Nanobody mutations against a Pseudomonas short-chain dehydrogenase

A histidine, flanked by glutamates and a run of nonpolar helical side chains, marks the site on this target, a short-chain dehydrogenase from Pseudomonas. The sequence used may be only one domain of the protein. All structures and outcomes here are computed predictions, and none is a measurement.

Target sequence: MGDVIALEGCQVVQPCEPQMDELTHVLLLEVLTSLVQMRDQETDALRHANLASVTSSLGSIISRHEPQEGA

Starting nanobody: QVQLVESGGGSVQAGGSLRLSCAASGQTSSIQVMGWFRQAPGKEREGVAALYPIVGITYYADSVKGRFTVSLDNAKNTVYLQMNSLKPEDTALYYCAAATRIVRYWRSPEEYDYWGQGTQVTVSA

Structure prediction before any mutation:
């Protein structure tokens, strides 16, 4: 066994990052959408900056783990 | 209650560039995803690119990555598809589509509720 048993079946980060299933991807997009809307309504500069940082990081994660069609 | 109108199609030689536009009107603030699709004669409609405008995330089909770019002009409610390094295989009728919910899979045409009329792109060798 070349890999440690994991939920996605692979722990090697490169190039074998786990693929995100479609439901998880939708749920994360829904969470991100809500956080962006909270950021856009936030009037305190520090809280806005914190939300901007969080939404940027989550968006990067979601973009890296696009779900793929089955083979 | 969203209307989509594509423009910018035409004929170009291989290696050339075109920019497609998709102008949205109506209740555009309700749009959660915009997609570009294409259909060549005798083939199924396939997803080319998608944009989630609220969060700013984009996706591309592998066949166009590095050559095509989606962008949004919020002031004009217009999404663009910049197509560079065009190949004869890119010849197709290109459609803009939108949904007012986060779709399960951005490449799936059945997930989109609103469609434009299509604009033809022809790439000659």
């Amino acid at each position: 066994m070349g890999d440690v048993i994991a939920l996605e079946g692979c722990q090697v980060v490169q190039p074998c990052e786990p693929q995100m299933d479609e439901l998880t991807h939708v749920l994360l997009l829904e969470v991100l959408t809500s956080l962006v809307q909270m950021r856009d309504q936030e009037t305190d500069a520090l809280r806005h900056a914190n939300l901007a940082s969080v939404t940027s990081s989550l968006g990067s994660i979601i973009s890296r783990h696009e779900p793929q069609e089955g083979a | 209650q969203v209307q989509l109108v594509e423009s910018g199609g035409g004929s170009v030689q291989a290696g050339g560039s075109l920019r497609l536009s998709c102008a949205a009107s109506g209740q555009t603030s309700s749009i959660q995803v915009m997609g570009w699709f294409r259909q060549a004669p005798g083939k199924e409609r396939e997803g080319v690119a998608a944009l989630y405008p609220i969060v700013g995330i984009t996706y591309y089909a592998d066949s166009v990555k590095g050559r095509f770019t989606v962008s949004l002009d919020n002031a004009k409610n217009t999404v663009y598809l910049q197509m560079n390094s065009l190949k004869p295989e890119d010849t197709a009728l290109y459609y803009c589509a939108a949904a007012t919910r986060i779709v399960r899979y951005w490449r799936s045409p059945e997930e989109y509720d609103y469609w434009g009329q299509g604009t033809q792109v022809t790439v000659s060798a």

Residues are numbered sequentially along each chain, not by an antibody scheme. In the starting model, binder Y59 in CDR2 hydrogen-bonds to that histidine, target H25. Binder Y52, I54, V55 and I57, also in CDR2, cover target L29, L32, T33, V36 and I62. In CDR3, binder I102 lies across target V26, L29 and E30, while binder Y105, W106 and R107 meet an acidic stretch formed by target E22, E66 and E69. Every mutation is in the binder. Each mutant is built on and compared with the reference, the best design so far, beginning with the starting nanobody.

Mutant 1. I54->M, V55->W, I57->T and R104->N together make the modelled interaction much weaker. In the reference, the three CDR2 side chains rest against target L32, T33, V36 and I62, while binder R104 grazes target E22 and V26. The mutant cannot be placed reliably. A bulky tryptophan or a polar threonine may suit this surface poorly, but no single mutation is isolated.

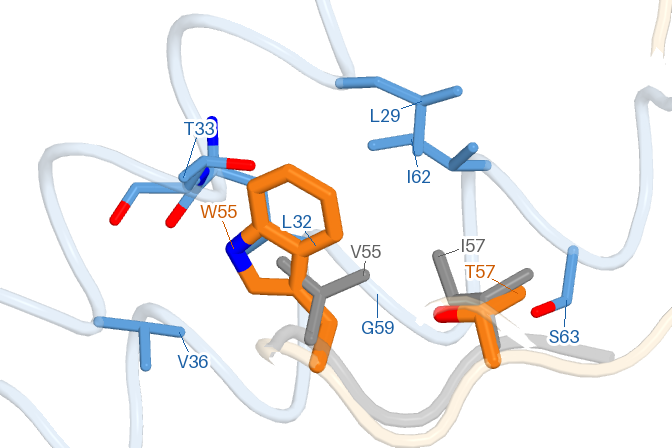
V55->W and I57->T, laid onto the reference pose near target L32, T33, V36 and I62, with old side chains gray, new ones orange and target residues blue. Here and below, any dashes link polar atoms that lie close in one sampled model; the description keeps to bonds found in a majority of the models.

Mutant 2. R104->L, in CDR3, leaves the modelled interaction about the same. Leucine settles against target E22 and V26, which arginine only brushes. Target E66 loses its bonds to binder W106 and R107 but gains a salt bridge to framework K65. Gains and losses may cancel, and the reference keeps its arginine.

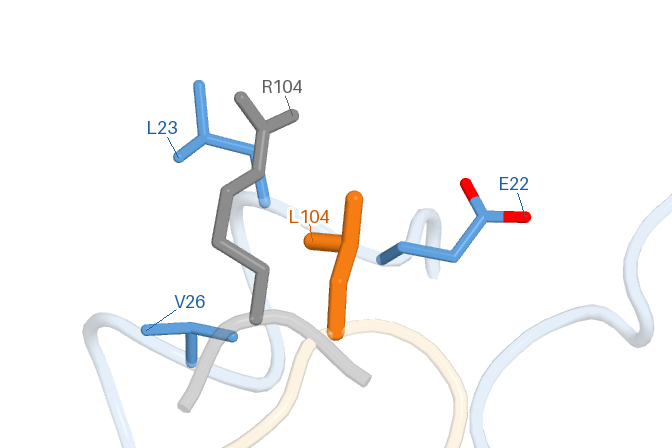
R104->L beside target E22, L23 and V26.

Mutant 3. With R104->H, the predicted interaction is essentially unchanged. Histidine leans on target V26, replacing arginine's glancing contact with E22 and V26. As with leucine, closer contact here brings no clear benefit, and the mutation is not kept.

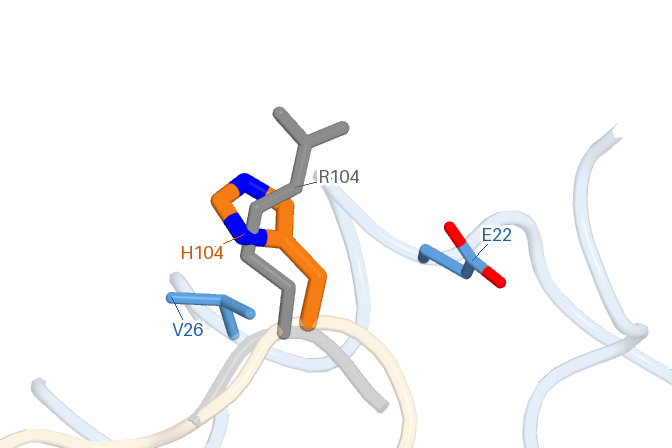
R104->H beside target E22 and V26.

Mutant 4. S108->R strengthens the modelled interaction. The CDR3 serine has no lasting contact with the target, whereas arginine reaches target loop residue E69, lies against it and forms a salt bridge. Binder Y105 also gains a hydrogen bond to target E22. A long, positive side chain plausibly suits this acidic region, and the mutant becomes the reference.

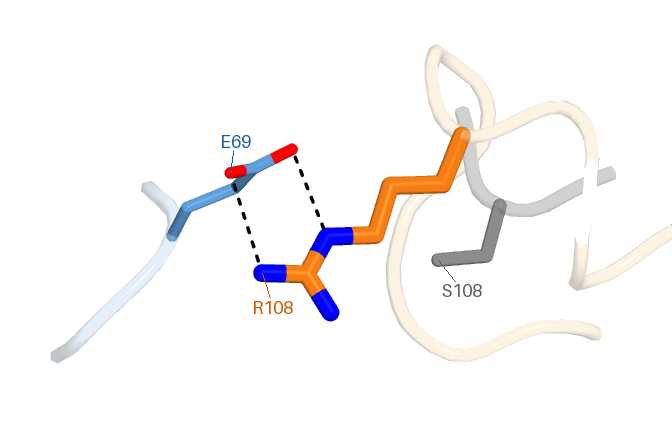
S108->R with target E69.

Mutant 5. I102->L makes little difference to the modelled interaction. Leucine holds target L29 and E30 but gives up isoleucine's contact with V26. Among other shifts, binder K65 gains a salt bridge to target E66, while binder Y105 loses its hydrogen bond to target E22. The reference retains I102.

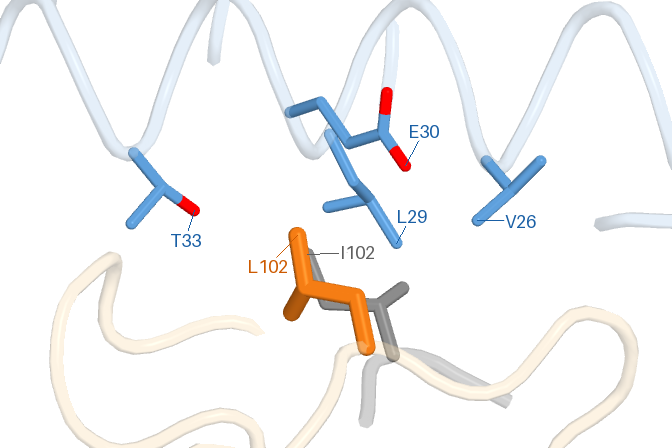
I102->L among target V26, L29, E30 and T33.

Mutant 6. Combining I57->V, I102->P, R107->E and R108->K weakens the modelled interaction sharply. In the reference, the two isoleucines touch the target helices and the two arginines pair with target E66 and E69. No dependable pose emerges for the mutant. Glutamate at 107 could repel target E66, and proline could distort CDR3, though their effects cannot be separated from the rest.

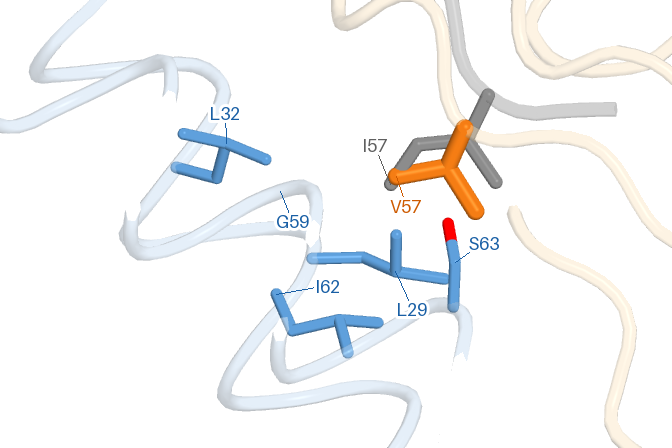
I57->V near target L29, L32, G59, I62 and S63.

Mutant 7. After R108->P, the modelled interaction is weaker. Proline still touches target E69 but cannot form arginine's salt bridge. Since uncharged serine also fares worse than arginine here, charge seems to matter beyond simple contact, although proline's rigid backbone may contribute. R108 stays.

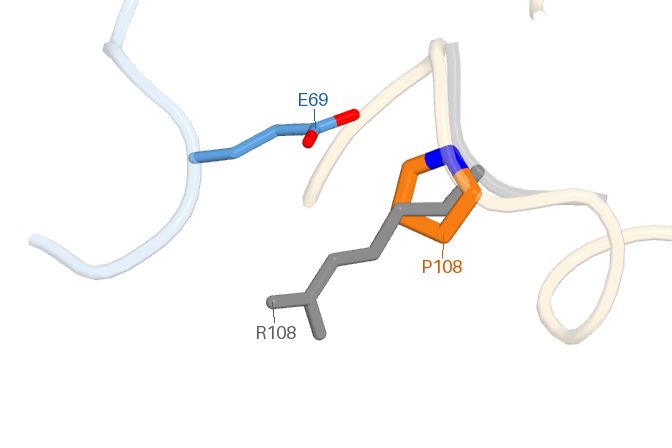
R108->P with target E69.

Mutant 8. I57->L gives a stronger modelled interaction. Isoleucine touches target G59 and I62, and leucine only I62, so the local contacts do not explain the gain. Farther away, binder Y105 picks up target P67 and binder R108 forms a salt bridge with target E22, while binder Y59 and R104 shed some contacts. The differently branched side chain may let the whole nanobody sit better. L57 is carried into the new reference.

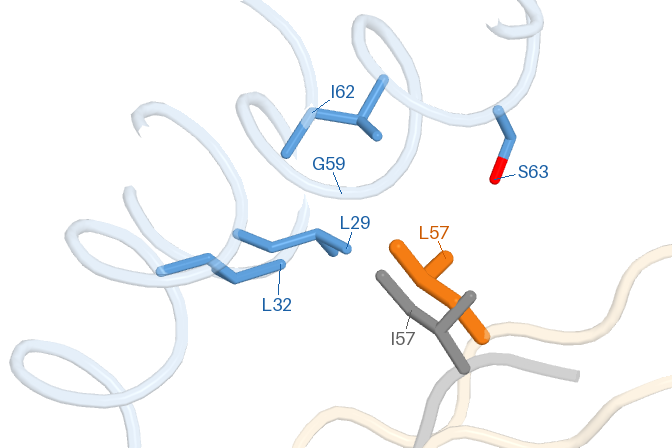
I57->L near target L29, L32, G59, I62 and S63.

Mutant 9. Y59->E makes the modelled interaction far weaker. Tyrosine hydrogen-bonds to target H25 and lies against H25, E66 and P67, whereas the mutant has no trustworthy placement. Glutamate removes the ring and brings a negative charge toward target E66, either of which could be costly.

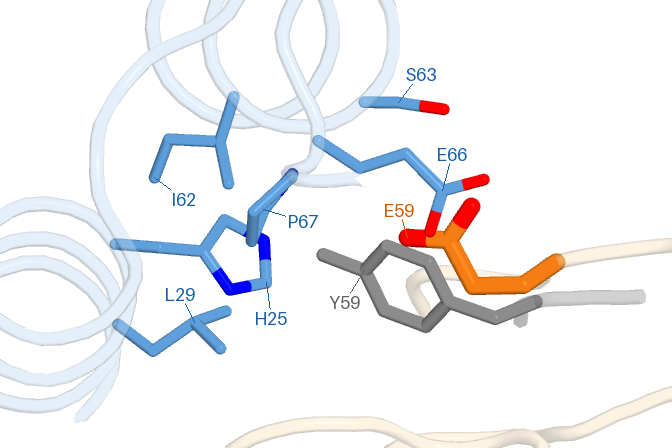
Y59->E near target H25, I62, E66 and P67.

Mutant 10. With T100->G, R104->S, W106->F and E110->S, all in CDR3, the modelled interaction gets stronger. Binder R104, by now in a salt bridge with target E22, gives way to a serine that only skims E22 and V26. The other three positions make no persistent target contact before or after, so the contacts leave the gain unexplained. Altered loop flexibility is one possibility. All four mutations enter the reference together.

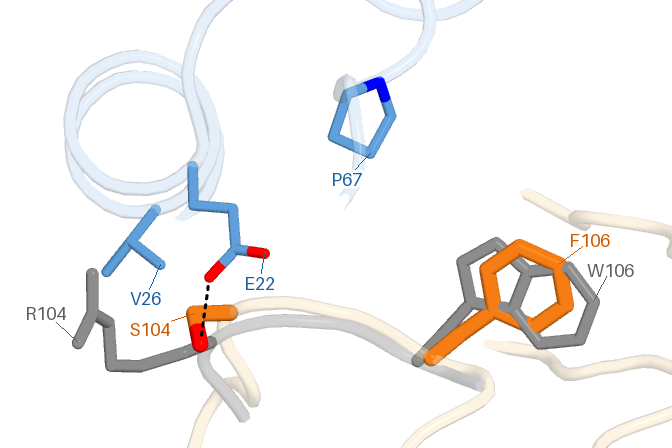
R104->S and W106->F with target E22, V26 and P67.

Mutant 11. I102->L, made on this newer reference, greatly weakens the modelled interaction. Leucine again keeps target L29 and E30 and loses V26. Binder S104 gains contact with target H25 and V26, but binder I54 comes away from target V36. The same mutation is neutral in mutant 5, which suggests that the intervening changes leave the interface less able to accommodate it.

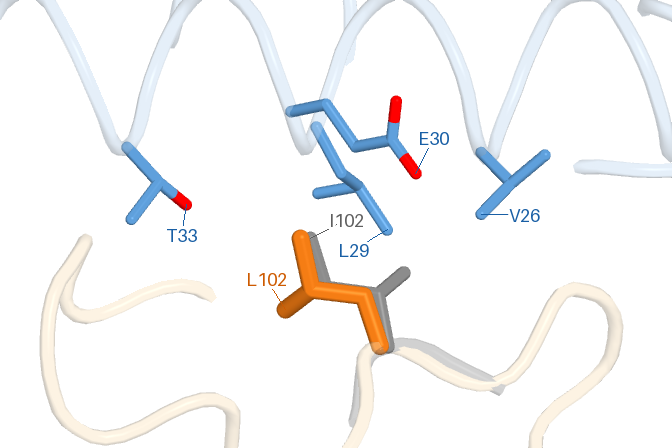
I102->L beside target V26, L29, E30 and T33.

Mutant 12. I102->D leaves the predicted interaction much weaker. Of isoleucine's partners, target V26, L29 and E30, aspartate retains only L29. It is short and negative, probably a poor match for nonpolar surface next to target E30. Binder I54 also loses target V36, and binder E111 ends up near the like charge of target E22.

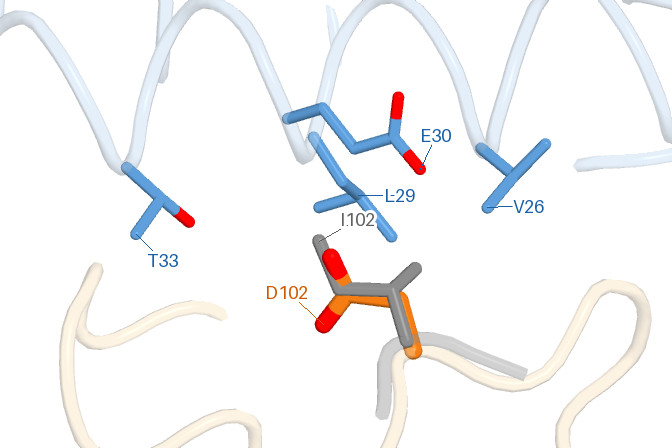
I102->D among target V26, L29, E30 and T33.

Mutant 13. The set L57->S, S104->V, Y105->F and R108->S yields a far weaker modelled interaction. In the reference, binder L57 meets target I62, binder Y105 rests on target P67 and E69, and binder R108 pairs with target E22, while binder S104 is marginal. The mutant's position on the target is unresolved. Losing both a nonpolar contact and a positive charge is a plausible cause, though individual shares are unknown.

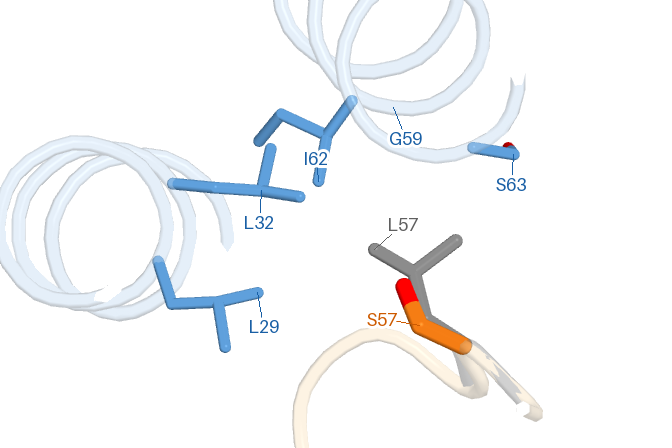
L57->S, laid onto the reference pose near target L29, L32, G59 and I62.

Mutant 14. Y52->P, I54->S, V103->W and Y105->N weaken the modelled interaction severely. They replace the side chains that cover target L29, T33, V36, P67 and E69, and put a large ring where valine just reaches target V26. No convincing complex is predicted, so lost nonpolar surface, crowding and a proline-strained CDR2 all remain possible explanations.

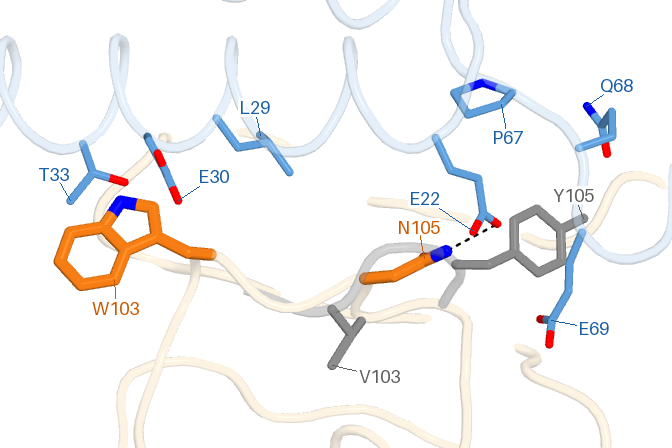
Y105->N and V103->W with target E22, L29, E30, P67 and E69.

Mutant 15. Under Y59->L, the modelled interaction becomes much weaker. Leucine loses tyrosine's hydrogen bond to target H25 and its contact with H25 and P67, and merely brushes target E66. Binder I54 and L57 also lose target V36 and I62, and a regained salt bridge from binder R108 to target E69 does not compensate. Nonpolar character alone appears insufficient at 59.

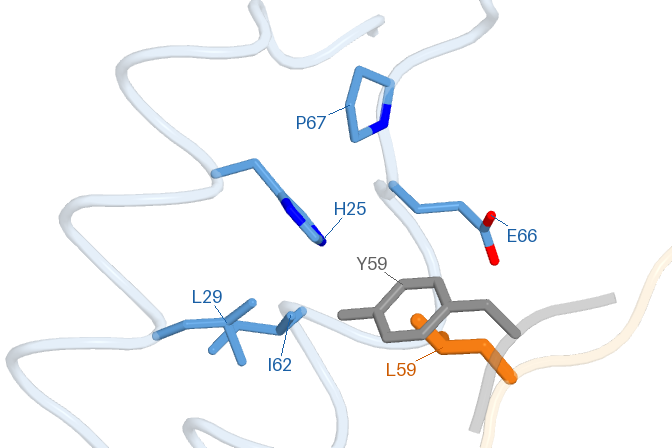
Y59->L near target H25, I62, E66 and P67.

Mutant 16. I54->A, Y59->F, I102->K and Y105->N leave the modelled interaction roughly level. Alanine loses target T33 and scarcely reaches V36. Phenylalanine keeps a ring against target H25 without the hydrogen bond. Lysine lies along target L29 and E30, forming a salt bridge with E30 and a hydrogen bond to T33. Asparagine trades ring contact with target P67 and E69 for a hydrogen bond to the P67 backbone. New polar bonds may offset the losses, and the reference stands.

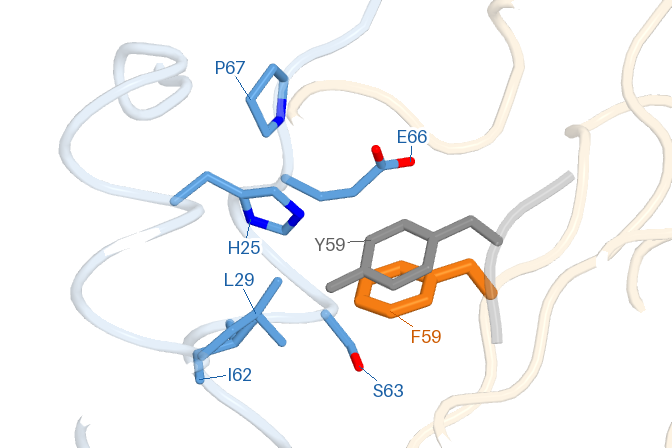
Y59->F near target H25, I62, E66 and P67.

Mutant 17. I54->F weakens the modelled interaction. Isoleucine spans target T33 and V36, about one helical turn apart, while phenylalanine touches only T33. The flat ring seems to fit this spot less well than a branched aliphatic side chain, despite being larger.

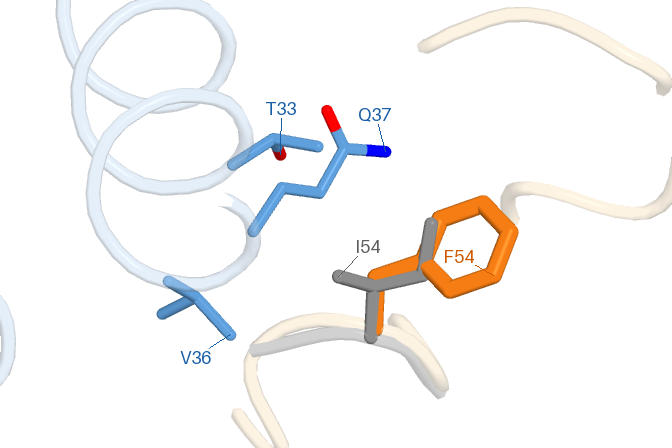
I54->F beside target T33, V36 and Q37.

Mutant 18. P53->V results in a much weaker modelled interaction. Neither residue makes sustained contact with the target, so direct contacts offer no explanation. Proline may shape CDR2 for its neighbours, binder Y52 and I54. Elsewhere, binder Y105 and E111 both approach target E22, the latter bringing like charges together.

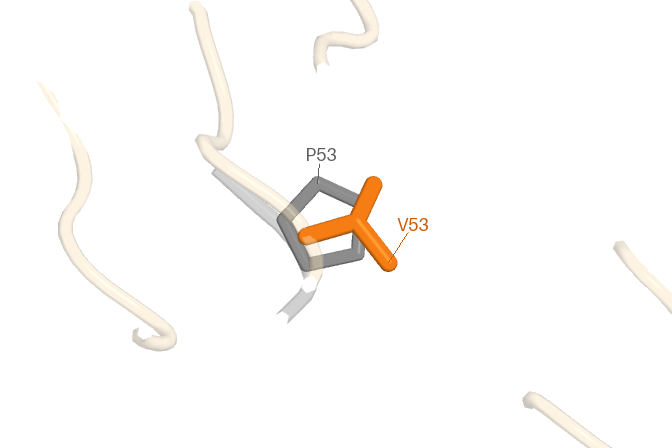
P53->V, with no target residue close enough to be drawn.

The best design overall is mutant 10, which carries I57->L, T100->G, R104->S, W106->F, S108->R and E110->S. Its modelled interaction is far stronger than that of the starting nanobody, and its interface is predicted with confidence.

Final nanobody: QVQLVESGGGSVQAGGSLRLSCAASGQTSSIQVMGWFRQAPGKEREGVAALYPIVGLTYYADSVKGRFTVSLDNAKNTVYLQMNSLKPEDTALYYCAAAGRIVSYFRRPSEYDYWGQGTQVTVSA

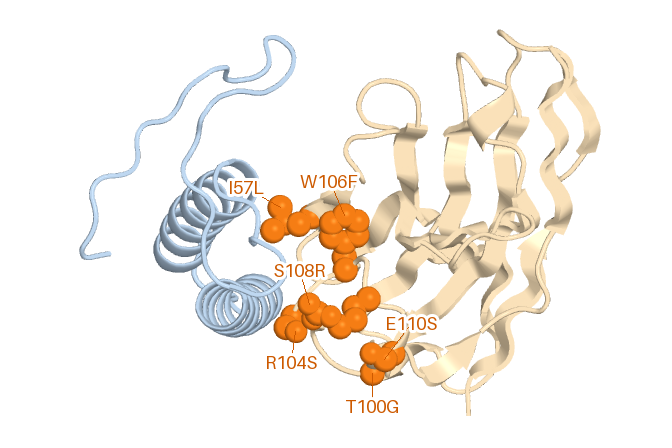
The whole final complex, with the target pale blue, the binder pale orange and the side chains that differ from the start as orange spheres.

The predictions favor a binder that covers the target helices with well-fitted, largely nonpolar side chains: binder Y52 on target L29, I54 on target T33 and V36, V55 on target L32 and T33, and leucine at 57 on target I62. At binder position 59 they favor an aromatic ring against target H25. Tyrosine adds a hydrogen bond, though phenylalanine is tolerated in one combination. At binder position 102, isoleucine across target V26, L29 and E30 is the dependable choice. Leucine depends on its background, and lysine reaching target E30 is tested only alongside other mutations.

Around this core, the models favor positive charge facing the target's glutamates, most clearly binder R108, which pairs with target E69 or E22. The final model also has binder K65 paired with target E66 and binder Y105 against target P67 and E69. Binder position 104 accepts varied side chains, whereas P53 is worth keeping despite its lack of contact. The predictions argue against acidic residues at binder positions 59 and 102, loss of the ring at 59, phenylalanine at 54, and loss of the positive charge at 108.